# Editing a nanobody against Streptococcus diaminopimelate epimerase

Target, Streptococcus diaminopimelate epimerase: MKEKIYHPQLEHSAKNMGSGGLEVLSTPALVAFMENLAYEVLQENLPKGQSSVGTQISIEHLAASPIHQTIRIQINEWKKDGRKHIFTLQAYANQTLLATAQHTRYIVDVERFLGKLS

Starting nanobody, numbered sequentially along the chain: QVQLVESGGGLVQAGASLRLSCAASGSFSSDEVYSMGWYRQAPGKQRELVAAINSDERTINYADSVKGRFTISRDRAKNMVYLQMNSLKPEDTAVYYCNFLLEKDGIVTESWGQGTQVTVSS

This is the structural model for those sequences.
């Protein structure tokens, strides 16, 4: 099971990100950490010139955590359908479940993908 | 079920070489192997990728810290994966883990070995 430890900073608070008024770990920051893990796991297994882009993420942010709390994120399920990859993730503070998410990424050719944006 | 058994770890002096081997056994087809790799975990640090090789054996990824010194390879017929580690440095000291990713019916599953210690003295 792939996992990673994250160390939120003040910039990741709801107050500093503008997603809320409290100095607690923001939902958007937690989404970014979860996406980072899925991205890295795919990137470890892709050739040069390929990457992945997120197209959907659904999160249930079930519990708050203070900014200094370390966060462990793990992939619980990984499904593959061609270039489409679907992950189920969980985030923990110690033994407390903070969030669950489903996240979809697509494998892309970097040069072609960026060319379409120009 | 997949069982992974690493071998080849040990204590060596800086500049030496080691070859790690990982034997995979269990109820799986070689066609189900999506990726194989080596990860390492040093004391007080998170587990990190060292090298990965895909089932096509053409997609090979190395951590920057080992590029040019380590070589991953596979023996498809024996379900073995190897890590040739040359020019070892004290910072390579870690427990090295073998990892297999299997894909069957669109589901990716993961197996880990128990790890083999590599210690590089200065």
């Amino acid at each position: 099971m792939k996992e990673k430890i994250y160390h939120p900073q003040l910039e990741h608070s709801a107050k500093n990100m503008g997603s809320g008024g409290l100095e607690v770990l923001s939902t958007p920051a937690l989404v970014a950490f979860m996406e980072n893990l899925a991205y890295e796991v795919l990137q470890e297994n892709l050739p040069k010139g390929q990457s992945s882009v997120g197209t959907q993420i659904s999160i249930e942010h079930l519990a708050a955590s203070p900014i200094h709390q370390t966060i462990r994120i793990q992939i619980n399920e990984w499904k593959k359908d061609g270039r489409k990859h679907i992950f189920t993730l969980q985030a923990y503070a110690n033994q407390t479940l903070l969030a669950t998410a489903q996240h979809t990424r697509y494998i892309v050719d970097v040069e072609r993908f960026l060319g379409k944006l120009s | 079920q997949v069982q992974l058994v690493e071998s080849g770890g040990g204590l060596v002096q800086a500049g030496a070489s080691l070859r790690l081997s990982c034997a995979a056994s269990g109820s799986f087809s070689s066609d189900e192997v999506y990726s194989m790799g080596w990860y390492r975990q040093a004391p007080g640090k998170q587990r990190e990728l060292v090298a990965a090789i895909n089932s096509d054996e053409r997609t090979i990824n190395y951590a920057d810290s080992v590029k040019g010194r380590f070589t991953i390879s596979r023996d498809r017929a024996k379900n073995m994966v190897y890590l040739q580690m040359n020019s070892l440095k004290p910072e390579d000291t870690a427990v090295y883990y073998c990892n297999f990713l299997l894909e069957k019916d669109g589901i990716v599953t993961e197996s880990w070995g128990q790890g083999t210690q590599v210690t590089v003295s200065s």

Every structure and binding outcome here was predicted by computer, and none was measured.

## Trial 1

The edits p.Glu103Asp/p.Gly106Ile both fell in the binder's CDR3. Glu103 had only grazed target Lys80, while Gly106 hydrogen-bonded to it backbone to backbone.

The variant ranked far lower than the starting design, which remained the baseline. No reliable pose emerged. A bulky, branched isoleucine may have disturbed the backbone pairing, but the shorter acid could also have contributed.

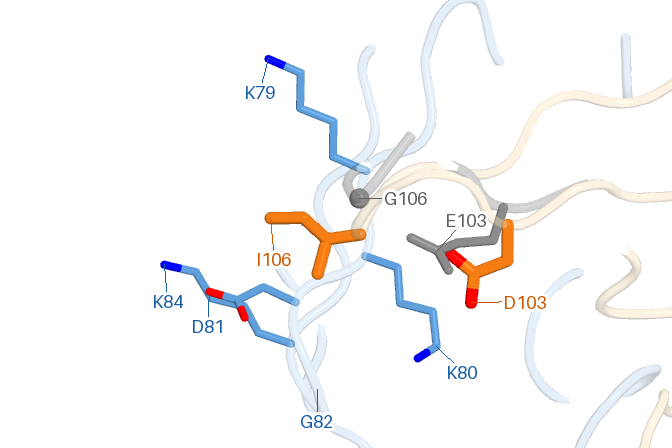
The p.Glu103Asp/p.Gly106Ile variant overlaid on the baseline pose near target Lys79, Lys80 and Asp81, with old side chains gray, new ones orange and target residues blue. The close-ups each come from a single predicted structure, whose polar contacts are dashed; the description keeps to bonds found in a majority of the models.

## Trial 2

In p.Ser35Thr/p.Asn99Gln, each side chain grew by a carbon. Ser35 in CDR1 had hydrogen-bonded to target Asn45, and Asn99 in CDR3 to target Lys2.

The pair was computed to be strongly unfavorable and was dropped. The binder could not be placed with confidence. Both replacements can still form hydrogen bonds, so crowding at either site is a plausible cause.

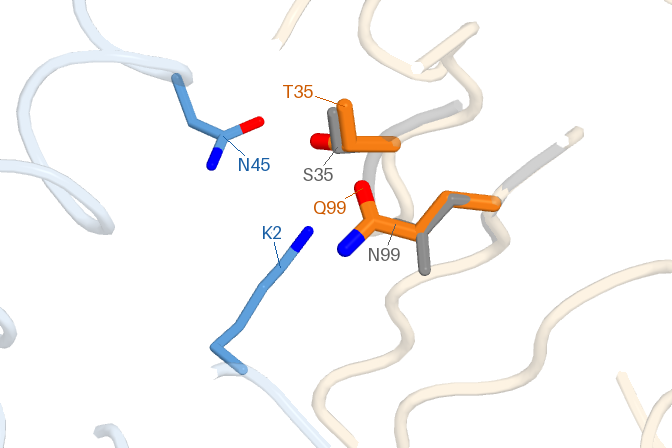
The p.Ser35Thr/p.Asn99Gln edits overlaid on the baseline pose beside target Lys2 and Asn45.

## Trial 3

Next came p.Asn54Asp/p.Gly106Leu. Asn54 in CDR2 had hydrogen-bonded to the backbone of target Asn45, and Gly106 had paired with target Lys80.

A much weaker binder was expected, so the baseline stood. The pose was again uncertain. Aspartate lacks asparagine's hydrogen-bond donor, and leucine adds hydrophobic bulk among charged residues; either might have mattered.

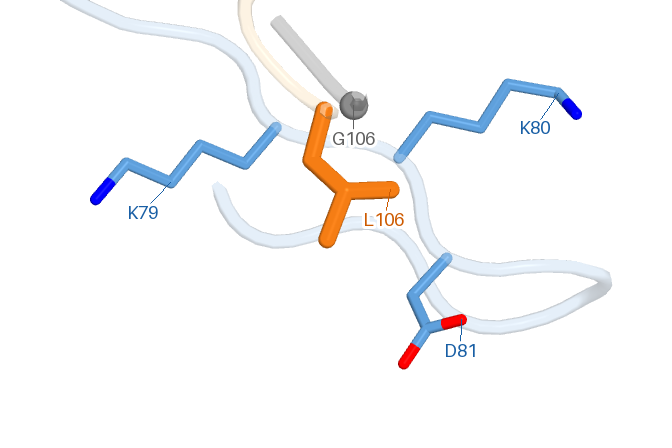
The p.Gly106Leu edit overlaid on the baseline pose near target Lys79, Lys80 and Asp81.

## Trial 4

The pair p.Tyr34Phe/p.Asn99Val removed polar groups. Tyr34 in CDR1 had rested against target Trp78 and Lys80, and Asn99 had bonded to target Lys2.

The ranking hardly moved, and neither edit was kept. Phe34 retained the packing and, along with binder Asn54, now pressed against target Asn45. Val99 made no lasting contact. The tyrosine hydroxyl and the Asn99 bond seemed dispensable, unless gains masked losses.

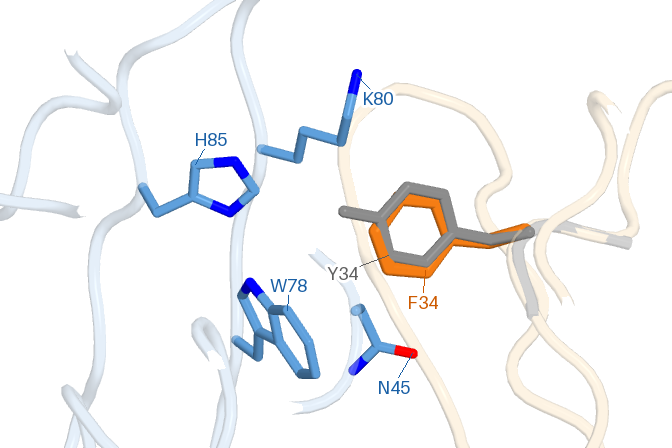
The p.Tyr34Phe edit among target Asn45, Trp78, Lys80 and His85.

## Trial 5

With p.Asn54Gln/p.Val108Ala, one side chain lengthened and another shrank. Asn54 had bonded to the backbone of target Asn45. Val108 in CDR3 had both paired with the backbone of target Trp78 and packed against that residue.

This variant ranked far below the baseline and was discarded. It had no dependable pose. Alanine offers little surface to a tryptophan, which could explain the drop, though the glutamine was not tested separately.

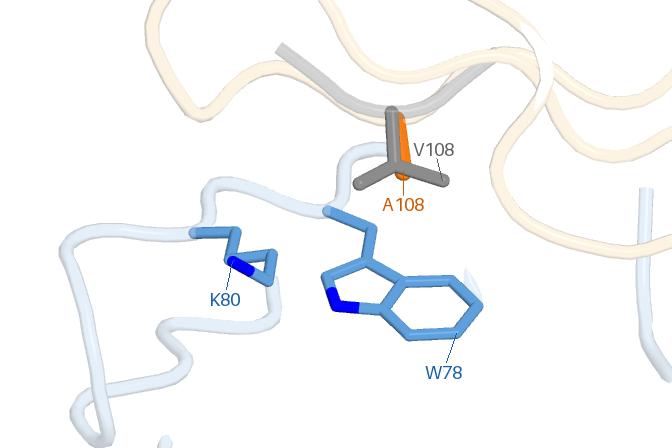
The p.Val108Ala edit overlaid on the baseline pose beside target Trp78 and Lys80.

## Trial 6

The edits were p.Thr59Val/p.Glu110Asp. Thr59 in CDR2 had lain against target Leu46 and Pro47. Glu110 in CDR3 had packed on target Met1 and Lys2, hydrogen-bonded to their backbone and formed a salt bridge with Lys2.

The result was expected to be a stronger binder and became the baseline. Val59 kept the same partners, perhaps suiting their nonpolar surfaces better than a hydroxyl had. Asp110 kept the backbone bonds and Met1 packing but lost the salt bridge, which was apparently not essential. The gain could belong to either edit.

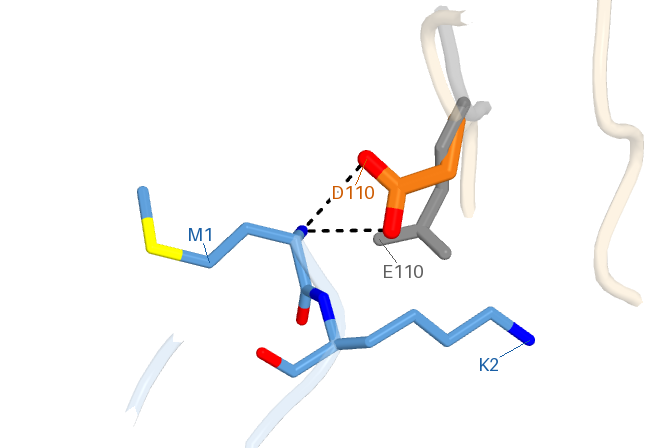
The p.Glu110Asp edit beside target Met1 and Lys2.

## Trial 7

Both sites in p.Tyr34His/p.Val108Ile had touched target Trp78. Tyr34 had also reached target Lys80, and Val108 had supplied backbone pairing.

The combination was computed to be unfavorable and was set aside. His34 touched only Lys80, while Ile108 kept the Trp78 contacts and added Lys80. Binder Glu103 gained a salt bridge to Lys80. In CDR2, Ile60 met target Asn45 and Leu46, but Val59 lost its packing and Asn61 its bond to the backbone of target Glu44. The smaller ring and rearranged CDR2 may have outweighed the gains.

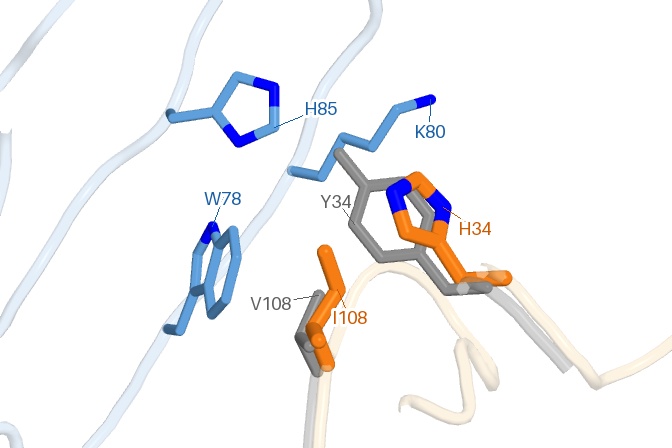
The p.Tyr34His/p.Val108Ile edits near target Trp78, Lys80 and His85.

## Trial 8

In p.Asn61Pro/p.Asp110Lys, both original residues had hydrogen-bonded to target backbone: Asn61 in CDR2 at Glu44 and Leu46, and Asp110 at Met1 and Lys2.

The variant ranked much lower and was not adopted. The pose shifted, leaving Pro61 against target Pro47 and Lys48, and Lys110 just brushing target Glu44. In the framework, Tyr39 lost its bond to target Lys2, and Gln46 let go of target Ile5. Proline cannot donate hydrogen bonds, and lysine may have been repelled by the target's positive amino terminus.

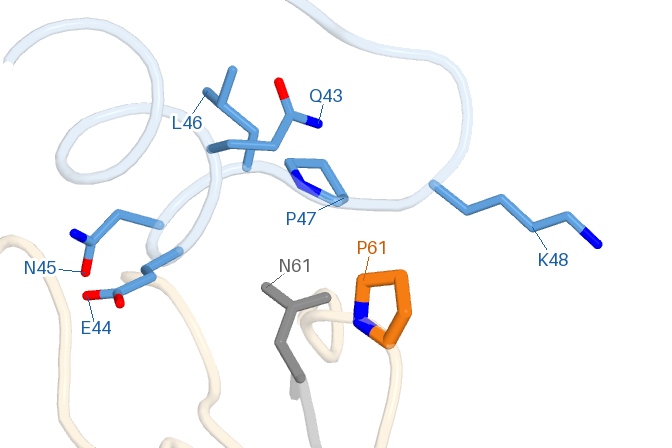
The p.Asn61Pro edit beside the target stretch from Gln43 to Lys48.

## Trial 9

The pair p.Tyr34Ser/p.Asp110Ser replaced the ring lying on target Trp78 and Lys80 and the acid bonded to target Met1 and Lys2.

Weaker binding was expected, and the baseline was retained. Ser34 had no consistent partner, and Ser110 scarcely reached Met1 and Lys2. CDR2 rearranged as in trial 7, and binder Glu103 leaned on Lys80. Serine was probably too small at one or both sites.

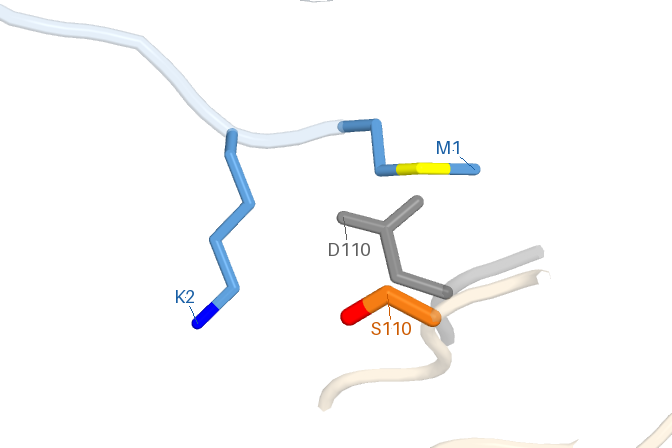
The p.Asp110Ser edit near target Met1 and Lys2.

## Trial 10

Neighboring CDR3 residues changed in p.Thr109Asn/p.Asp110Val. Thr109 had made no persistent target contact, whereas Asp110 had bonded to the backbone of target Met1 and Lys2.

These edits were computed to be unfavorable and went no further. Asn109 likewise found no partner. Val110 packed on Met1 and Lys2 without hydrogen bonds, and binder Ile107 lost touch with target Lys79. The missing bonds or a subtly displaced CDR3 might account for the decline.

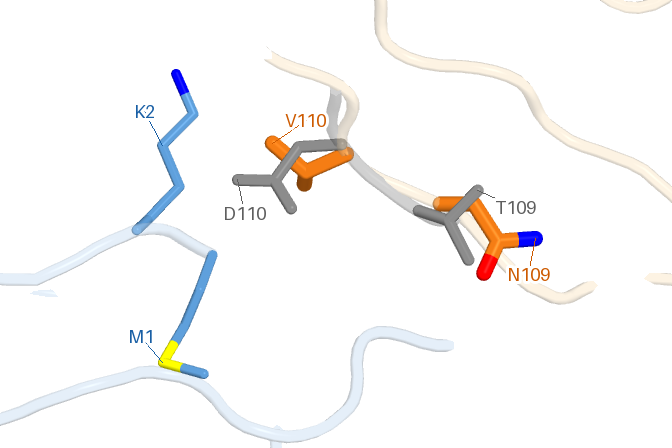
The p.Thr109Asn/p.Asp110Val edits near target Met1 and Lys2.

## Trial 11

The edits p.Tyr34Lys/p.Val108Pro returned to the ring that covered target Trp78 and Lys80 and the valine paired with Trp78.

Ranking far lower, the variant left the baseline in place. It docked differently, with Lys34 on target Ile5 and Pro108 on target Asn94. Proline lacks a backbone NH for strand pairing, and lysine would have faced the like charge of Lys80, so either could have undone the original pose.

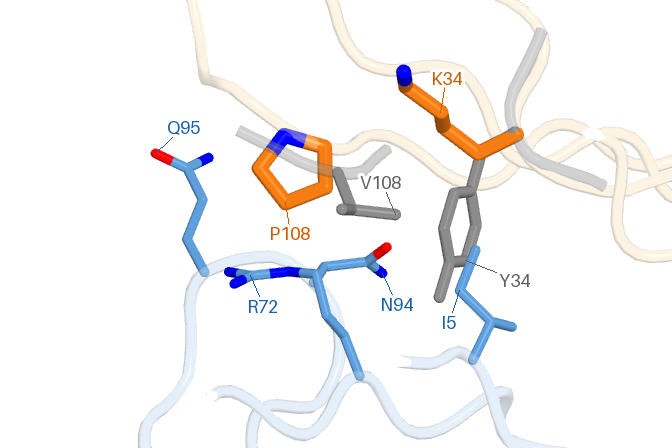
The p.Tyr34Lys/p.Val108Pro edits, with the baseline binder overlaid on the new pose, near target Ile5, Arg72, Asn94 and Gln95.

## Trial 12

A single edit, p.Tyr34Trp, enlarged the ring that had sat against target Trp78 and Lys80.

It ranked level with the baseline and was not carried forward. Trp34 kept those partners and reached target His85, while binder Val108 gained contact with Lys80. The site evidently had room for a larger aromatic, but the added contacts brought no clear benefit.

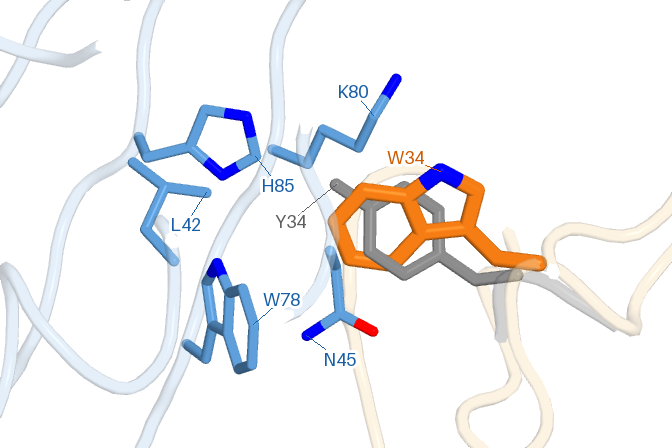
The p.Tyr34Trp edit among target Leu42, Asn45, Trp78, Lys80 and His85.

## Trial 13

The edit p.Asn54Arg lengthened a CDR2 residue that, in this baseline, no longer held any steady target contact.

It was computed to be favorable and entered the baseline. Arg54 packed against target Asn45, although binder Tyr34 slipped off target Trp78. The gain belonged to this edit alone, perhaps because the long side chain spanned a gap that asparagine had left open.

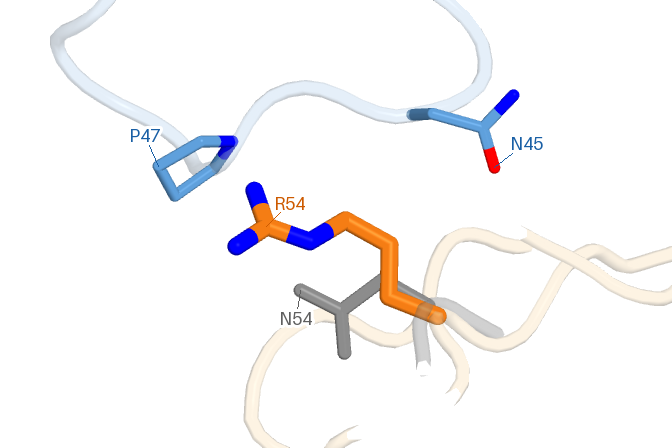
The p.Asn54Arg edit beside target Asn45 and Pro47.

## Trial 14

In p.Ser35Ala/p.Gly106Glu, the serine had hydrogen-bonded to target Asn45 and the glycine to the backbone of target Lys80.

Predicted binding was essentially unchanged, as was the baseline. Ala35 only skimmed Asn45, and binder Arg54 stopped packing there. Glu106 preserved the backbone bond and touched target Asp81 despite their like charges, while binder Glu103 and Val108 gained packing on Lys80. Position 106 therefore did not require glycine; a flexible polar residue may fit more easily than isoleucine or leucine.

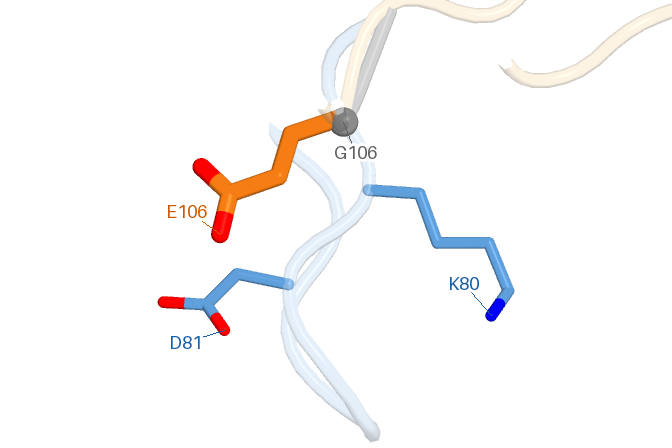
The p.Gly106Glu edit beside target Lys80 and Asp81.

## Trial 15

The pair p.Asn61Val/p.Asp110Glu altered the asparagine bonded to the backbone of target Glu44 and Leu46, and returned the acid facing target Met1 and Lys2 to its starting length.

The variant was expected to be a far weaker binder and was dropped. Val61 merely packed on Glu44. Glu110 regained its salt bridge, but binder Arg54 and Trp112 lost their packing on target Asn45 and Lys2, respectively. Since the starting design had accommodated Glu110, the lost Asn61 bonds were the likelier cause.

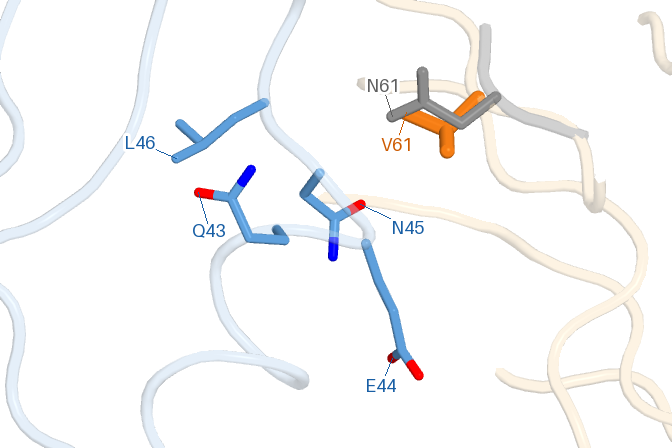
The p.Asn61Val edit beside target Gln43, Glu44, Asn45 and Leu46.

## Trial 16

The edits were p.Ala52Leu/p.Leu101Glu. Ala52 in CDR2 had lightly touched target Glu44 and Asn45, and Leu101 in CDR3 had packed on target Trp78.

The net effect was computed to be neutral, so neither was retained. Leu52 packed on Glu44 and Asn45. Glu101 stayed against Trp78, adding a salt bridge to target Lys2 and a hydrogen bond to Asn45. However, binder Asn99 and Asp110 lost their bonds to Lys2, suggesting that contacts had mostly been exchanged.

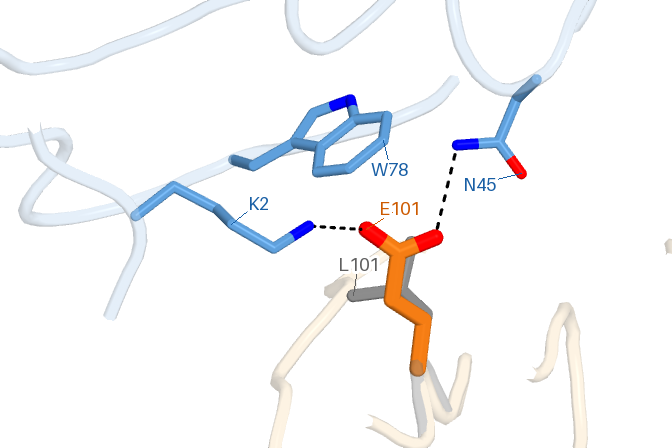
The p.Leu101Glu edit among target Lys2, Asn45 and Trp78.

## Trial 17

In the baseline for p.Tyr34Trp/p.Asp110Pro, Tyr34 touched only target Lys80. Asp110 packed on target Met1 and bonded to the backbone of Met1 and Lys2.

The variant ranked higher and became the baseline. Trp34 spread across target Asn45, Trp78, Lys80 and His85. Pro110 packed on Met1 and Lys2, while framework Trp112 picked up a bond to the Met1 backbone. Binder Val108 reached Lys80, and Arg54 lost its Asn45 packing. Tryptophan had been neutral in trial 12, so the gain may reflect proline stiffening CDR3, the restored Trp78 contact, or both.

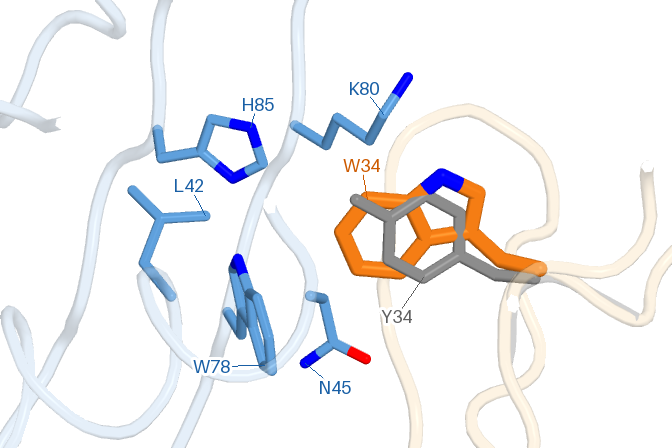
The p.Tyr34Trp edit surrounded by target Leu42, Asn45, Trp78, Lys80 and His85.

## Trial 18

The edit p.Val59Gly removed the CDR2 side chain that had rested on target Leu46 and Pro47.

The ranking stayed about the same, and valine was kept. Gly59 made only faint contact, but binder Ser35 and Arg54 now packed on target Asn45, and Asn61 on target Glu44. These contacts may have compensated, or the valine may have contributed little.

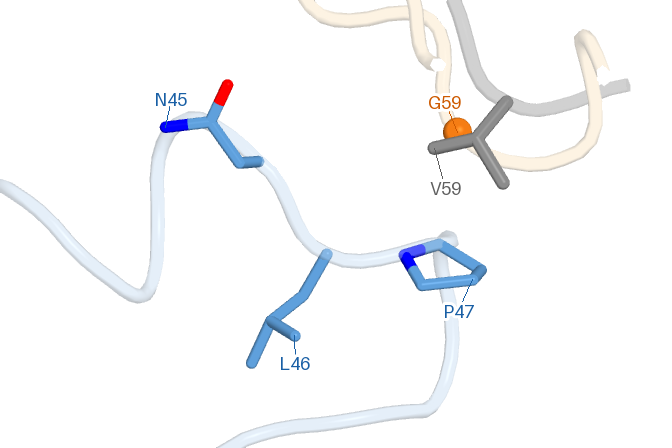
The p.Val59Gly edit near target Asn45, Leu46 and Pro47.

## What the predictions favor

The best design came from trial 17 and carried p.Tyr34Trp/p.Asn54Arg/p.Thr59Val/p.Glu110Pro. It ranked far higher than the start, with a confidently predicted interface.

Final nanobody: QVQLVESGGGLVQAGASLRLSCAASGSFSSDEVWSMGWYRQAPGKQRELVAAIRSDERVINYADSVKGRFTISRDRAKNMVYLQMNSLKPEDTAVYYCNFLLEKDGIVTPSWGQGTQVTVSS

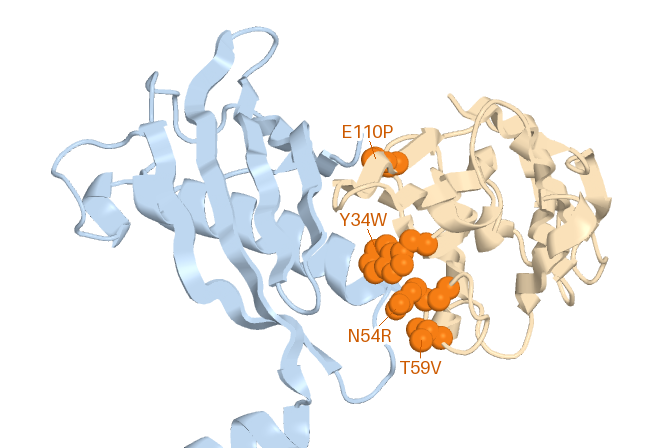
The final complex, with the target pale blue, the binder pale orange and side chains that differ from the start as orange spheres.

Along the target's Trp78 to Lys80 strand, the predictions favor backbone pairing through binder positions 106 and 108, supported by packing from Leu101, Ile107 and Val108. Position 34 suits a large aromatic, with tyrosine, phenylalanine and tryptophan all accommodated.

Around target Glu44 to Pro47, they favor asparagine at binder position 61 for its bonds to the target backbone, a small residue at 35, and arginine at 54, which bonded to the Asn45 backbone in the final model. Position 59 appears permissive.

At target Met1 and Lys2, binder position 110 suits aspartate, or proline with Trp112 bonding nearby, and needs no salt bridge. Framework Tyr39, Gln46 and Leu49 complete the interface at target Lys2, Ile5 and Glu44, although they were never edited.

The warnings all come from paired edits and are therefore tentative. On the binder, the predictions argue against replacing Asn61, and against small or positive residues at 34, bulky hydrophobics at 106, alanine or proline at 108, and lysine, serine or valine at 110.